# Side-chain swaps in a minibinder against a bacterial PilT domain protein

Target sequence: MLRYVLDTNVLLYAIDGSDAYRQARAQEILSRVGQIPSAAIPVQALSEFSSVALRKFEPPVAPDELLQHVELYLLTFPVLPVTGQVVLEAIRGVRNHQFAFYDAQIWAVARLNQIPVVLSEDFSPGRTVEGVTFLNPLDASFDLEKL

Starting minibinder: MEKFSAEELMEILDFLREKLKEIRKSGEFSSSDASFIHQLFLLYMKFYAEYREQLREERKRRRS

The two are predicted to dock like this:
Amino acid sequence: MLRYVLDTNVLLYAIDGSDAYRQARAQEILSRVGQIPSAAIPVQALSEFSSVALRKFEPPVAPDELLQHVELYLLTFPVLPVTGQVVLEAIRGVRNHQFAFYDAQIWAVARLNQIPVVLSEDFSPGRTVEGVTFLNPLDASFDLEKL
Amino acid sequence: MEKFSAEELMEILDFLREKLKEIRKSGEFSSSDASFIHQLFLLYMKFYAEYREQLREERKRRRS
């Protein structure tokens, strides 16, 4: 049973050597939620991960290198699509809960797949919206043993 | 242990990824397969971090 949706920042920090603390922590997160696995990755998180990796890393991630890395995630975790229903639900999330649209899509993917937790740095930690709870496991105070 | 070169790291990464593909290609996904996939994933991530560090160090040398 899937318990977690992984947001882009966990995926980015796991390969980002410029922040050794967050890199190590992101790798521990992936280790714990990848065992069964208990986590899924929204396809839009992989798309954003890819865009950032191609443009902002030093050195930039080469396309062949990125193909291999994205394939690794596809081989390790369930990847959840952005369906038309996810888009409709995301728009409802913007209307009812004032999410920015990207955040609304992450929330919608979790909600429609009945996944209770989103792991991300960018949401208000502890907030629950229609059965989806946002947690920031990159925060030093978060107990990684709970994953 | 002595550090692997960037080329050696990429060979290791390639090997780990190909093993993951072999397991997934076989179809049904048992609990023992899940554990092995997870171990390969963790090894890949560790060697990939080292690979990225090697590339960063090489770029700094070329800029000096």
């Amino acid at each position: 049973m899937l318990r977690y949706v992984l947001d882009t920042n966990v995926l980015l920090y796991a390969i980002d050597g410029s922040d050794a603390y967050r890199q190590a922590r992101a790798q521990e997160i992936l280790s714990r939620v990848g065992q069964i696995p208990s986590a899924a990755i929204p396809v839009q998180a992989l798309s954003e991960f890819s865009s950032v990796a191609l443009r902002k890393f030093e050195p930039p991630v080469a396309p062949d290198e990125l193909l291999q890395h994205v394939e690794l995630y596809l081989l390790t975790f369930p990847v959840l699509p952005v369906t038309g229903q996810v888009v409709l639900e995301a728009i409802r999330g913007v209307r009812n809960h004032q999410f920015a649209f990207y955040d609304a899509q992450i929330w919608a993917v979790a909600r429609l797949n009945q996944i209770p937790v989103v792991l991300s740095e960018d949401f208000s930690p502890g907030r629950t919206v229609e059965g989806v709870t946002f947690l920031n496991p990159l925060d030093a105070s978060f107990d990684l043993e709970k994953l | 242990m002595e550090k692997f070169s960037a080329e050696e790291l990429m060979e290791i990464l390639d090997f780990l990824r190909e093993k993951l593909k072999e397991i997934r290609k076989s179809g049904e996904f048992s609990s023992s397969d899940a554990s092995f996939i997870h171990q390969l994933f963790l090894l890949y991530m560790k060697f990939y971090a080292e690979y990225r560090e090697q590339l960063r160090e090489e770029r700094k040398r070329r800029r000096s």

All structures and outcomes here are computed rather than measured, so each statement about binding is a prediction drawn from a modeled interface.

## 1. Met45Val

This variant ranks higher than the starting design and becomes the running best. Position 45 lies in the binder's second helix, where methionine touches target Ala14 and His69. Valine keeps only the Ala14 contact, while binder Ile37 and His38 gain contacts with target Thr76 and Pro37. A compact hydrophobic side chain may let the helix settle better, enough to outweigh the accompanying loss of a salt bridge between binder Arg17 and target Glu71.

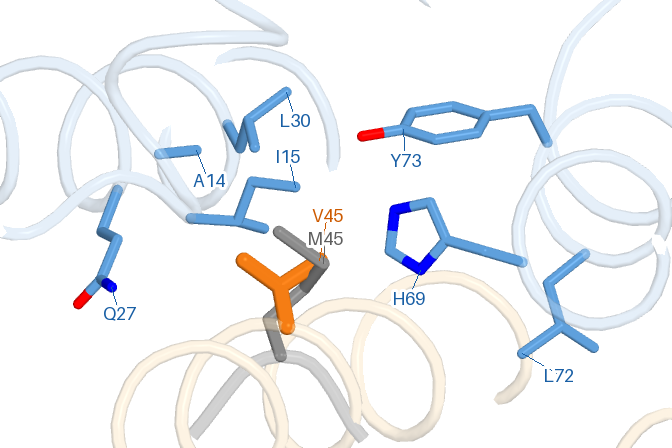
Met45Val near target Ala14, Leu30 and His69, with the old side chain in gray, the new one in orange and target residues in blue. Each close-up shows one of several predicted models, with close polar atoms joined by dashes; the text goes by what most predictions agree on, which may be fewer bonds.

## 2. Tyr48Phe

Predicted affinity rises with this swap, which is carried forward. One helical turn beyond Val45, the binder's tyrosine rests against target Ile15 and His69 and hydrogen-bonds to Glu65. Phenylalanine lacks the hydroxyl and gives up Glu65, but its ring retains the other two partners. Binder Tyr51 now hydrogen-bonds to Glu65, although binder Arg52 loses its salt bridge there. The ring appears to be what matters at position 48, with a neighbor able to supply the polar contact.

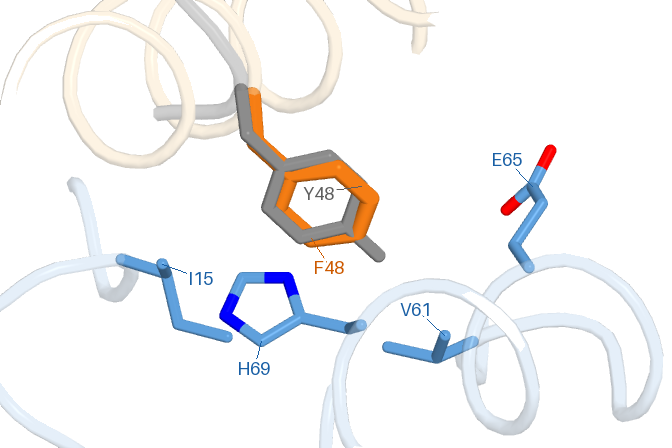
Tyr48Phe with target Ile15, Val61, Glu65 and His69.

## 3. Ala49Met

The variant scores far below the running best. Binder Ala49 sits against target Ile15, and methionine extends from the same spot to Gln23 as well. Farther along the helix, binder Ser35 loses its hydrogen bond to the backbone of target Gln35, and binder His38 leaves target Pro37. The likely explanation is crowding: a long side chain where a methyl group fits may displace the helix.

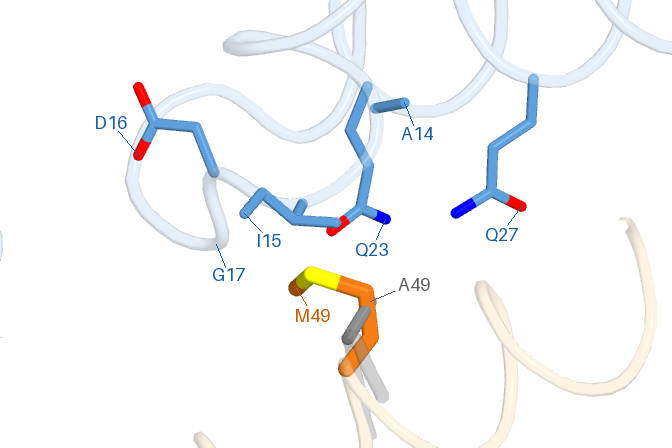
Ala49Met with target Ala14, Ile15, Gln23 and Gln27.

## 4. Tyr51Glu

Predicted affinity falls sharply, and the tyrosine stays. Binder Tyr51 both lies against target Glu65 and hydrogen-bonds to it. Glutamate replaces these interactions with a negative charge close to another negative charge, so repulsion probably compounds the lost bond. Contacts also shift on the binder's first helix, where Arg17 loses target Gln68 and Leu72 and Leu13 picks them up.

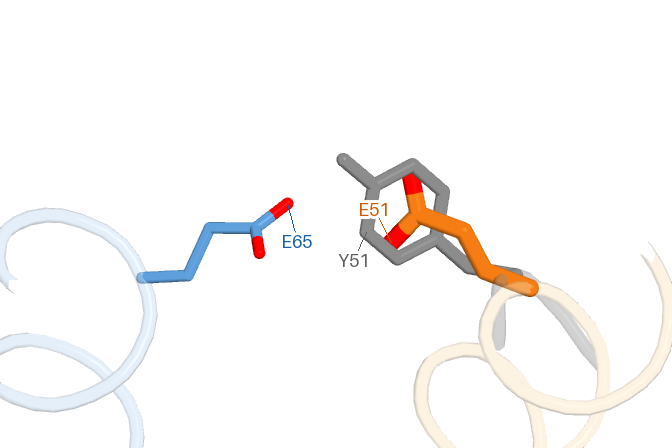
Tyr51Glu beside target Glu65.

## 5. Tyr44Arg

This swap is computed to be strongly unfavorable. The ring of binder Tyr44 covers His69 and Leu72 on a target helix. Arginine still touches Leu72 and forms hydrogen bonds to Gln68 and His69, but binder Ser35 and Ile37 lose their target contacts. A broad aromatic face seems to suit this partly nonpolar surface better than a flexible, charged chain, whose new hydrogen bonds must repay the cost of shedding water.

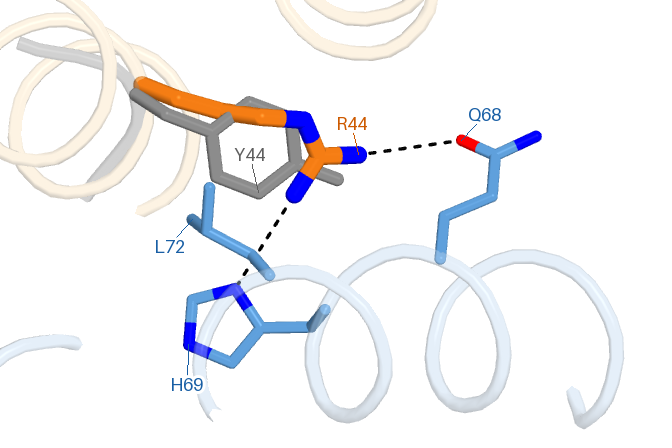
Tyr44Arg with target Gln68, His69 and Leu72.

## 6. Leu55Ala

The alanine variant ranks far lower than the running best. Binder position 55, toward the end of the second helix, touches Pro59 in a target loop both before and after the swap. Alanine presumably covers less of the proline ring, and binder Leu42 and Lys46 also lose contact with target Gln27. The local contacts alone do not explain so large a drop.

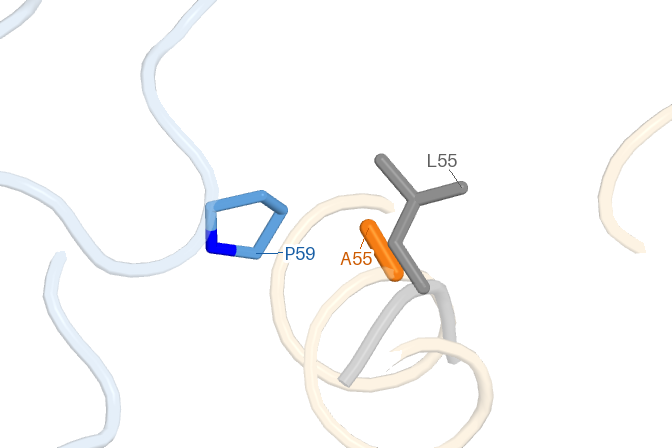
Leu55Ala beside target Pro59.

## 7. Arg52Thr

A large decrease in predicted affinity follows this swap. Binder Arg52 reaches the same target loop, lying along Pro59 and hydrogen-bonding to its backbone. Threonine loses both interactions and bonds to the backbone of target Ile15 instead. Its short, branched side chain probably cannot span the gap to the loop, and threonine is also less comfortable in a helix.

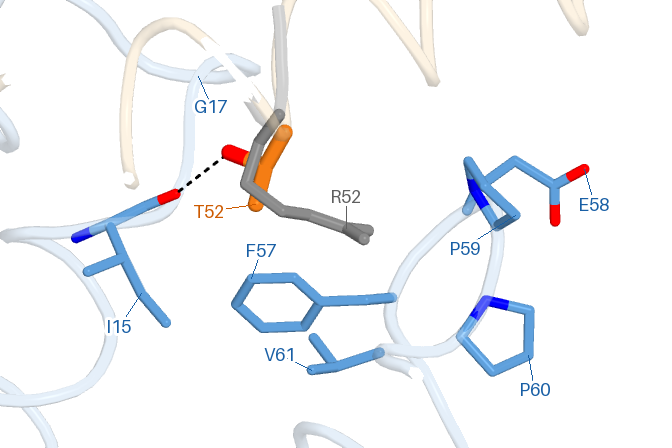
Arg52Thr with target Ile15 and the loop from Phe57 to Val61.

## 8. Leu42Met

Methionine scores below leucine here, leaving the running best unchanged. Binder Leu42 fits against Gln27 and Ser31 on a target helix, and methionine keeps both while adding Leu30. Nearby, however, binder His38 moves from target Pro37 toward Ser31 and Gln35, and binder Ile37 loses target Thr76. Leucine's branched shape may hold this stretch in a better position than a longer, more flexible chain does.

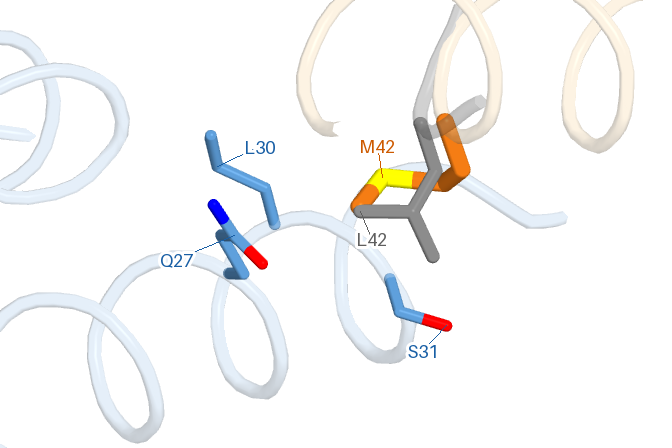
Leu42Met with target Gln27, Leu30 and Ser31.

## 9. His38Arg

Predicted affinity drops steeply with arginine. Binder His38, early in the second helix, nestles among target Gly34, Pro37, Thr76 and Phe77. Arginine retains only Gly34, to whose backbone it hydrogen-bonds, and binder Ser35, Ile37 and Leu42 each lose a contact. This largely nonpolar site seems to favor a compact, flat ring over a long, charged side chain.

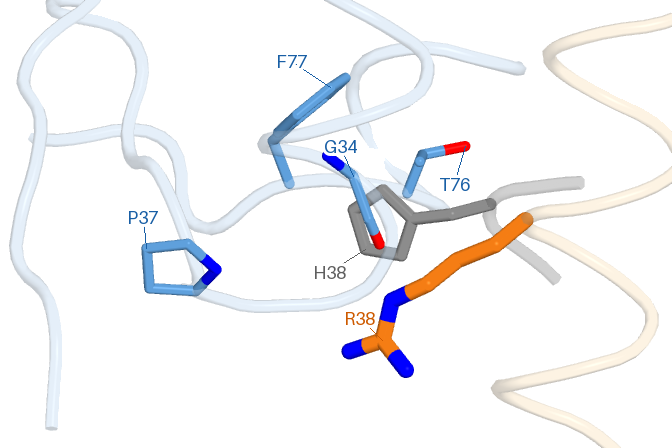
His38Arg with target Gly34, Pro37, Thr76 and Phe77.

## 10. Arg56Leu

The variant ranks about level with the running best and is not carried forward. Binder Arg56 only grazes target Gly17, Ser18, Glu58 and Pro59, and leucine just brushes the last two. Binder Arg52 gains a contact with target Phe57. Since neither side chain at position 56 engages the target closely, the exchange of charge for hydrophobicity appears to matter little.

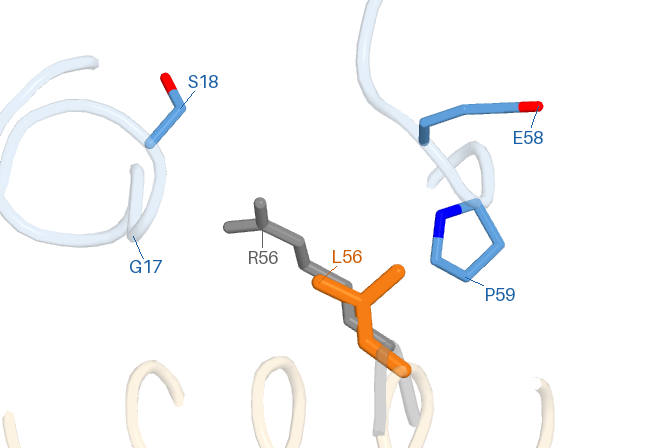
Arg56Leu with target Gly17, Ser18, Glu58 and Pro59.

## 11. His38Asn

Asparagine ranks lower than histidine, though the penalty is smaller than for arginine. It hydrogen-bonds to the backbone of target Ser31 and touches Gly34 and Gln35, but abandons Pro37, Thr76 and Phe77. Binder Ser35 also loses its hydrogen bond. As with arginine, a new backbone bond apparently fails to compensate for the surface that the histidine ring covers.

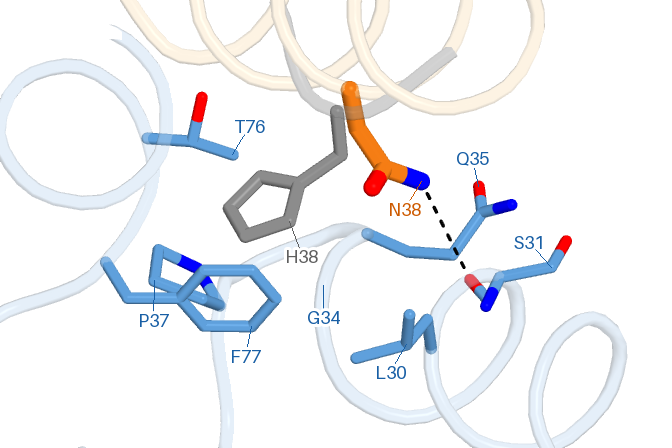
His38Asn with target Ser31, Gly34, Gln35, Pro37, Thr76 and Phe77.

## 12. Leu42Lys

This variant scores far below the running best. Lysine at binder position 42 keeps target Ser31 but loses Gln27, and gains no salt bridge to offset bringing a charge to the interface. Binder Ser35 and Ile37 lose their contacts, as they do with methionine. Together, the two swaps suggest that both the shape and the nonpolar character of leucine count here.

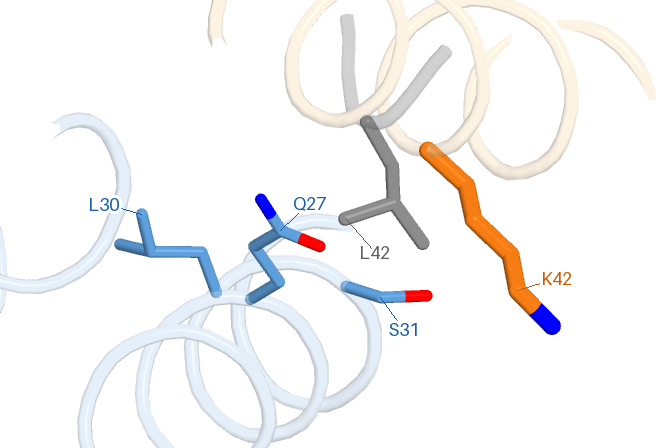
Leu42Lys with target Gln27, Leu30 and Ser31.

## 13. Lys46Ile

Predicted affinity increases, and this variant becomes the running best. Lysine and isoleucine at binder position 46 both touch target Gln27. The differences lie elsewhere: binder Val45 gains target Leu30, while binder Leu20 loses target Leu72. Isoleucine may offer a firmer nonpolar surface beside Leu42 and Val45, although the contacts change too little to establish the cause.

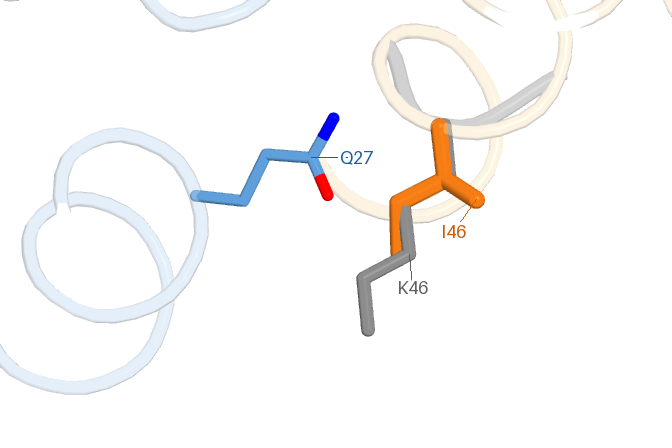
Lys46Ile beside target Gln27.

## 14. His38Asn

Repeated in the design carrying Ile46, this swap is again computed to be unfavorable. The binder's asparagine touches target Gly34 and Gln35, this time without the bond to Ser31, and once more leaves Pro37, Thr76 and Phe77. The new contact between binder Val45 and target Leu30 also disappears. The same result in two backgrounds strengthens the case for the histidine ring.

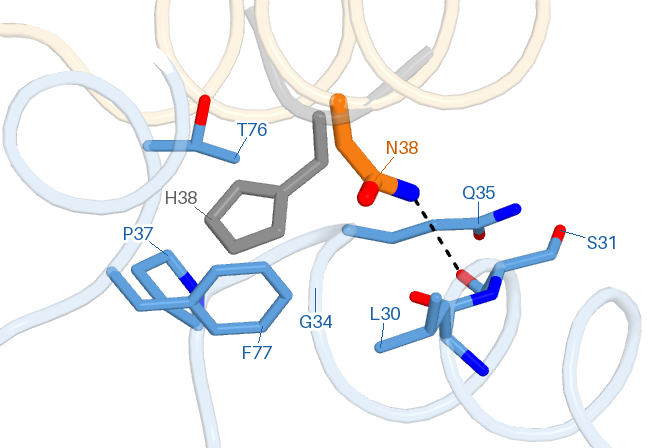
His38Asn with target Leu30, Gly34, Gln35, Pro37, Thr76 and Phe77.

## 15. Arg59Leu

With leucine, predicted affinity falls, so the arginine is retained. Near the binder's C-terminus, Arg59 forms a salt bridge with target Glu58 and rests against Pro59. Leucine touches both residues but cannot pair with the charge, and binder Val45 and Ile46 lose target Leu30 and Gln27, respectively. Unlike the loosely engaged arginine at position 56, this one has a charged partner, which plausibly explains why replacing it carries a cost.

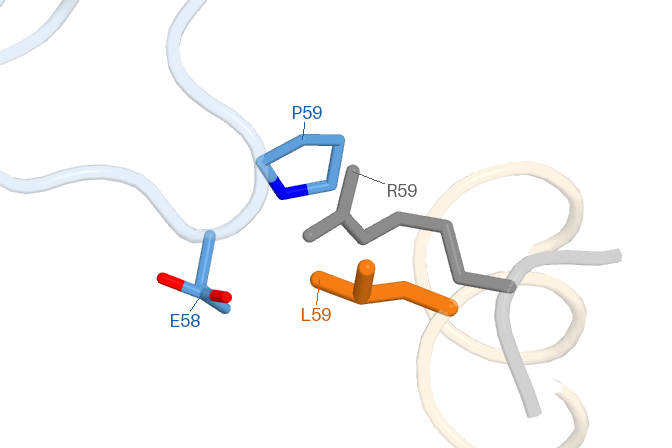
Arg59Leu with target Glu58 and Pro59.

## 16. Arg52Gln

Predicted affinity is essentially unchanged, and the running best keeps its arginine. Binder Arg52 now lies against target Phe57, Pro59 and Val61 while hydrogen-bonding to the Pro59 backbone. Glutamine preserves that bond and the Phe57 contact, and binder Phe48 takes up Val61. Set beside the threonine result, this suggests that position 52 needs a hydrogen-bond donor long enough to reach the loop, whereas positive charge is dispensable.

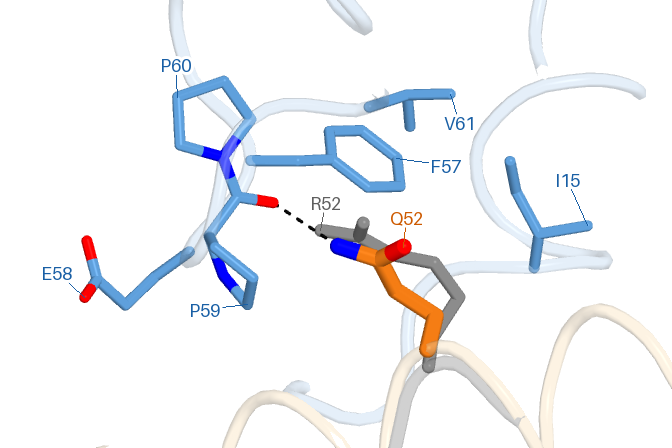
Arg52Gln with target Ile15, Phe57, Pro59 and Val61.

## The resulting design

The best design overall carries Met45Val+Tyr48Phe+Lys46Ile. It ranks far higher than the starting design, and its interface is predicted with confidence.

Final sequence: MEKFSAEELMEILDFLREKLKEIRKSGEFSSSDASFIHQLFLLYVIFFAEYREQLREERKRRRS

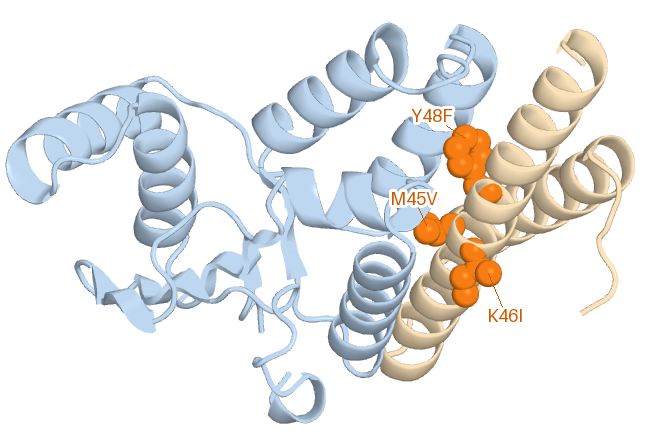
The final complex, with the target in pale blue, the binder in pale orange and the side chains that differ from the start as orange spheres.

## What this target wants from a binder

The binder's second helix carries most of the modeled interface, and the predictions favor well-fitted rings and compact nonpolar side chains along it. His38 sits among target Gly34, Pro37, Thr76 and Phe77, while Tyr44 and Phe48 cover target Leu72, His69 and Ile15. Leu42, Val45 and Ile46 meet the surface formed by target Ala14, Gln27, Leu30 and Ser31, and a small residue is preferred at position 49. Binder Phe41 and the first helix's Arg17, Leu20, Lys21 and Arg24 also contact the target, mainly between Gln68 and Phe77, but their preferences are untested.

Toward the C-terminus, the predictions favor specific polar pairings: a donor such as tyrosine at binder position 51 for target Glu65, arginine or glutamine at 52 for the backbone of target Pro59, and a positive charge at 59 for target Glu58. Leucine is preferred to alanine at position 55, whereas 56 accepts either arginine or leucine.

The predictions weigh against negative charge near target Glu65, long charged side chains at binder positions 38, 42 and 44, added bulk at 49, and short side chains at 52 and 55. They also discourage giving up a well-seated ring for a new hydrogen bond, as in the swaps at positions 38 and 44.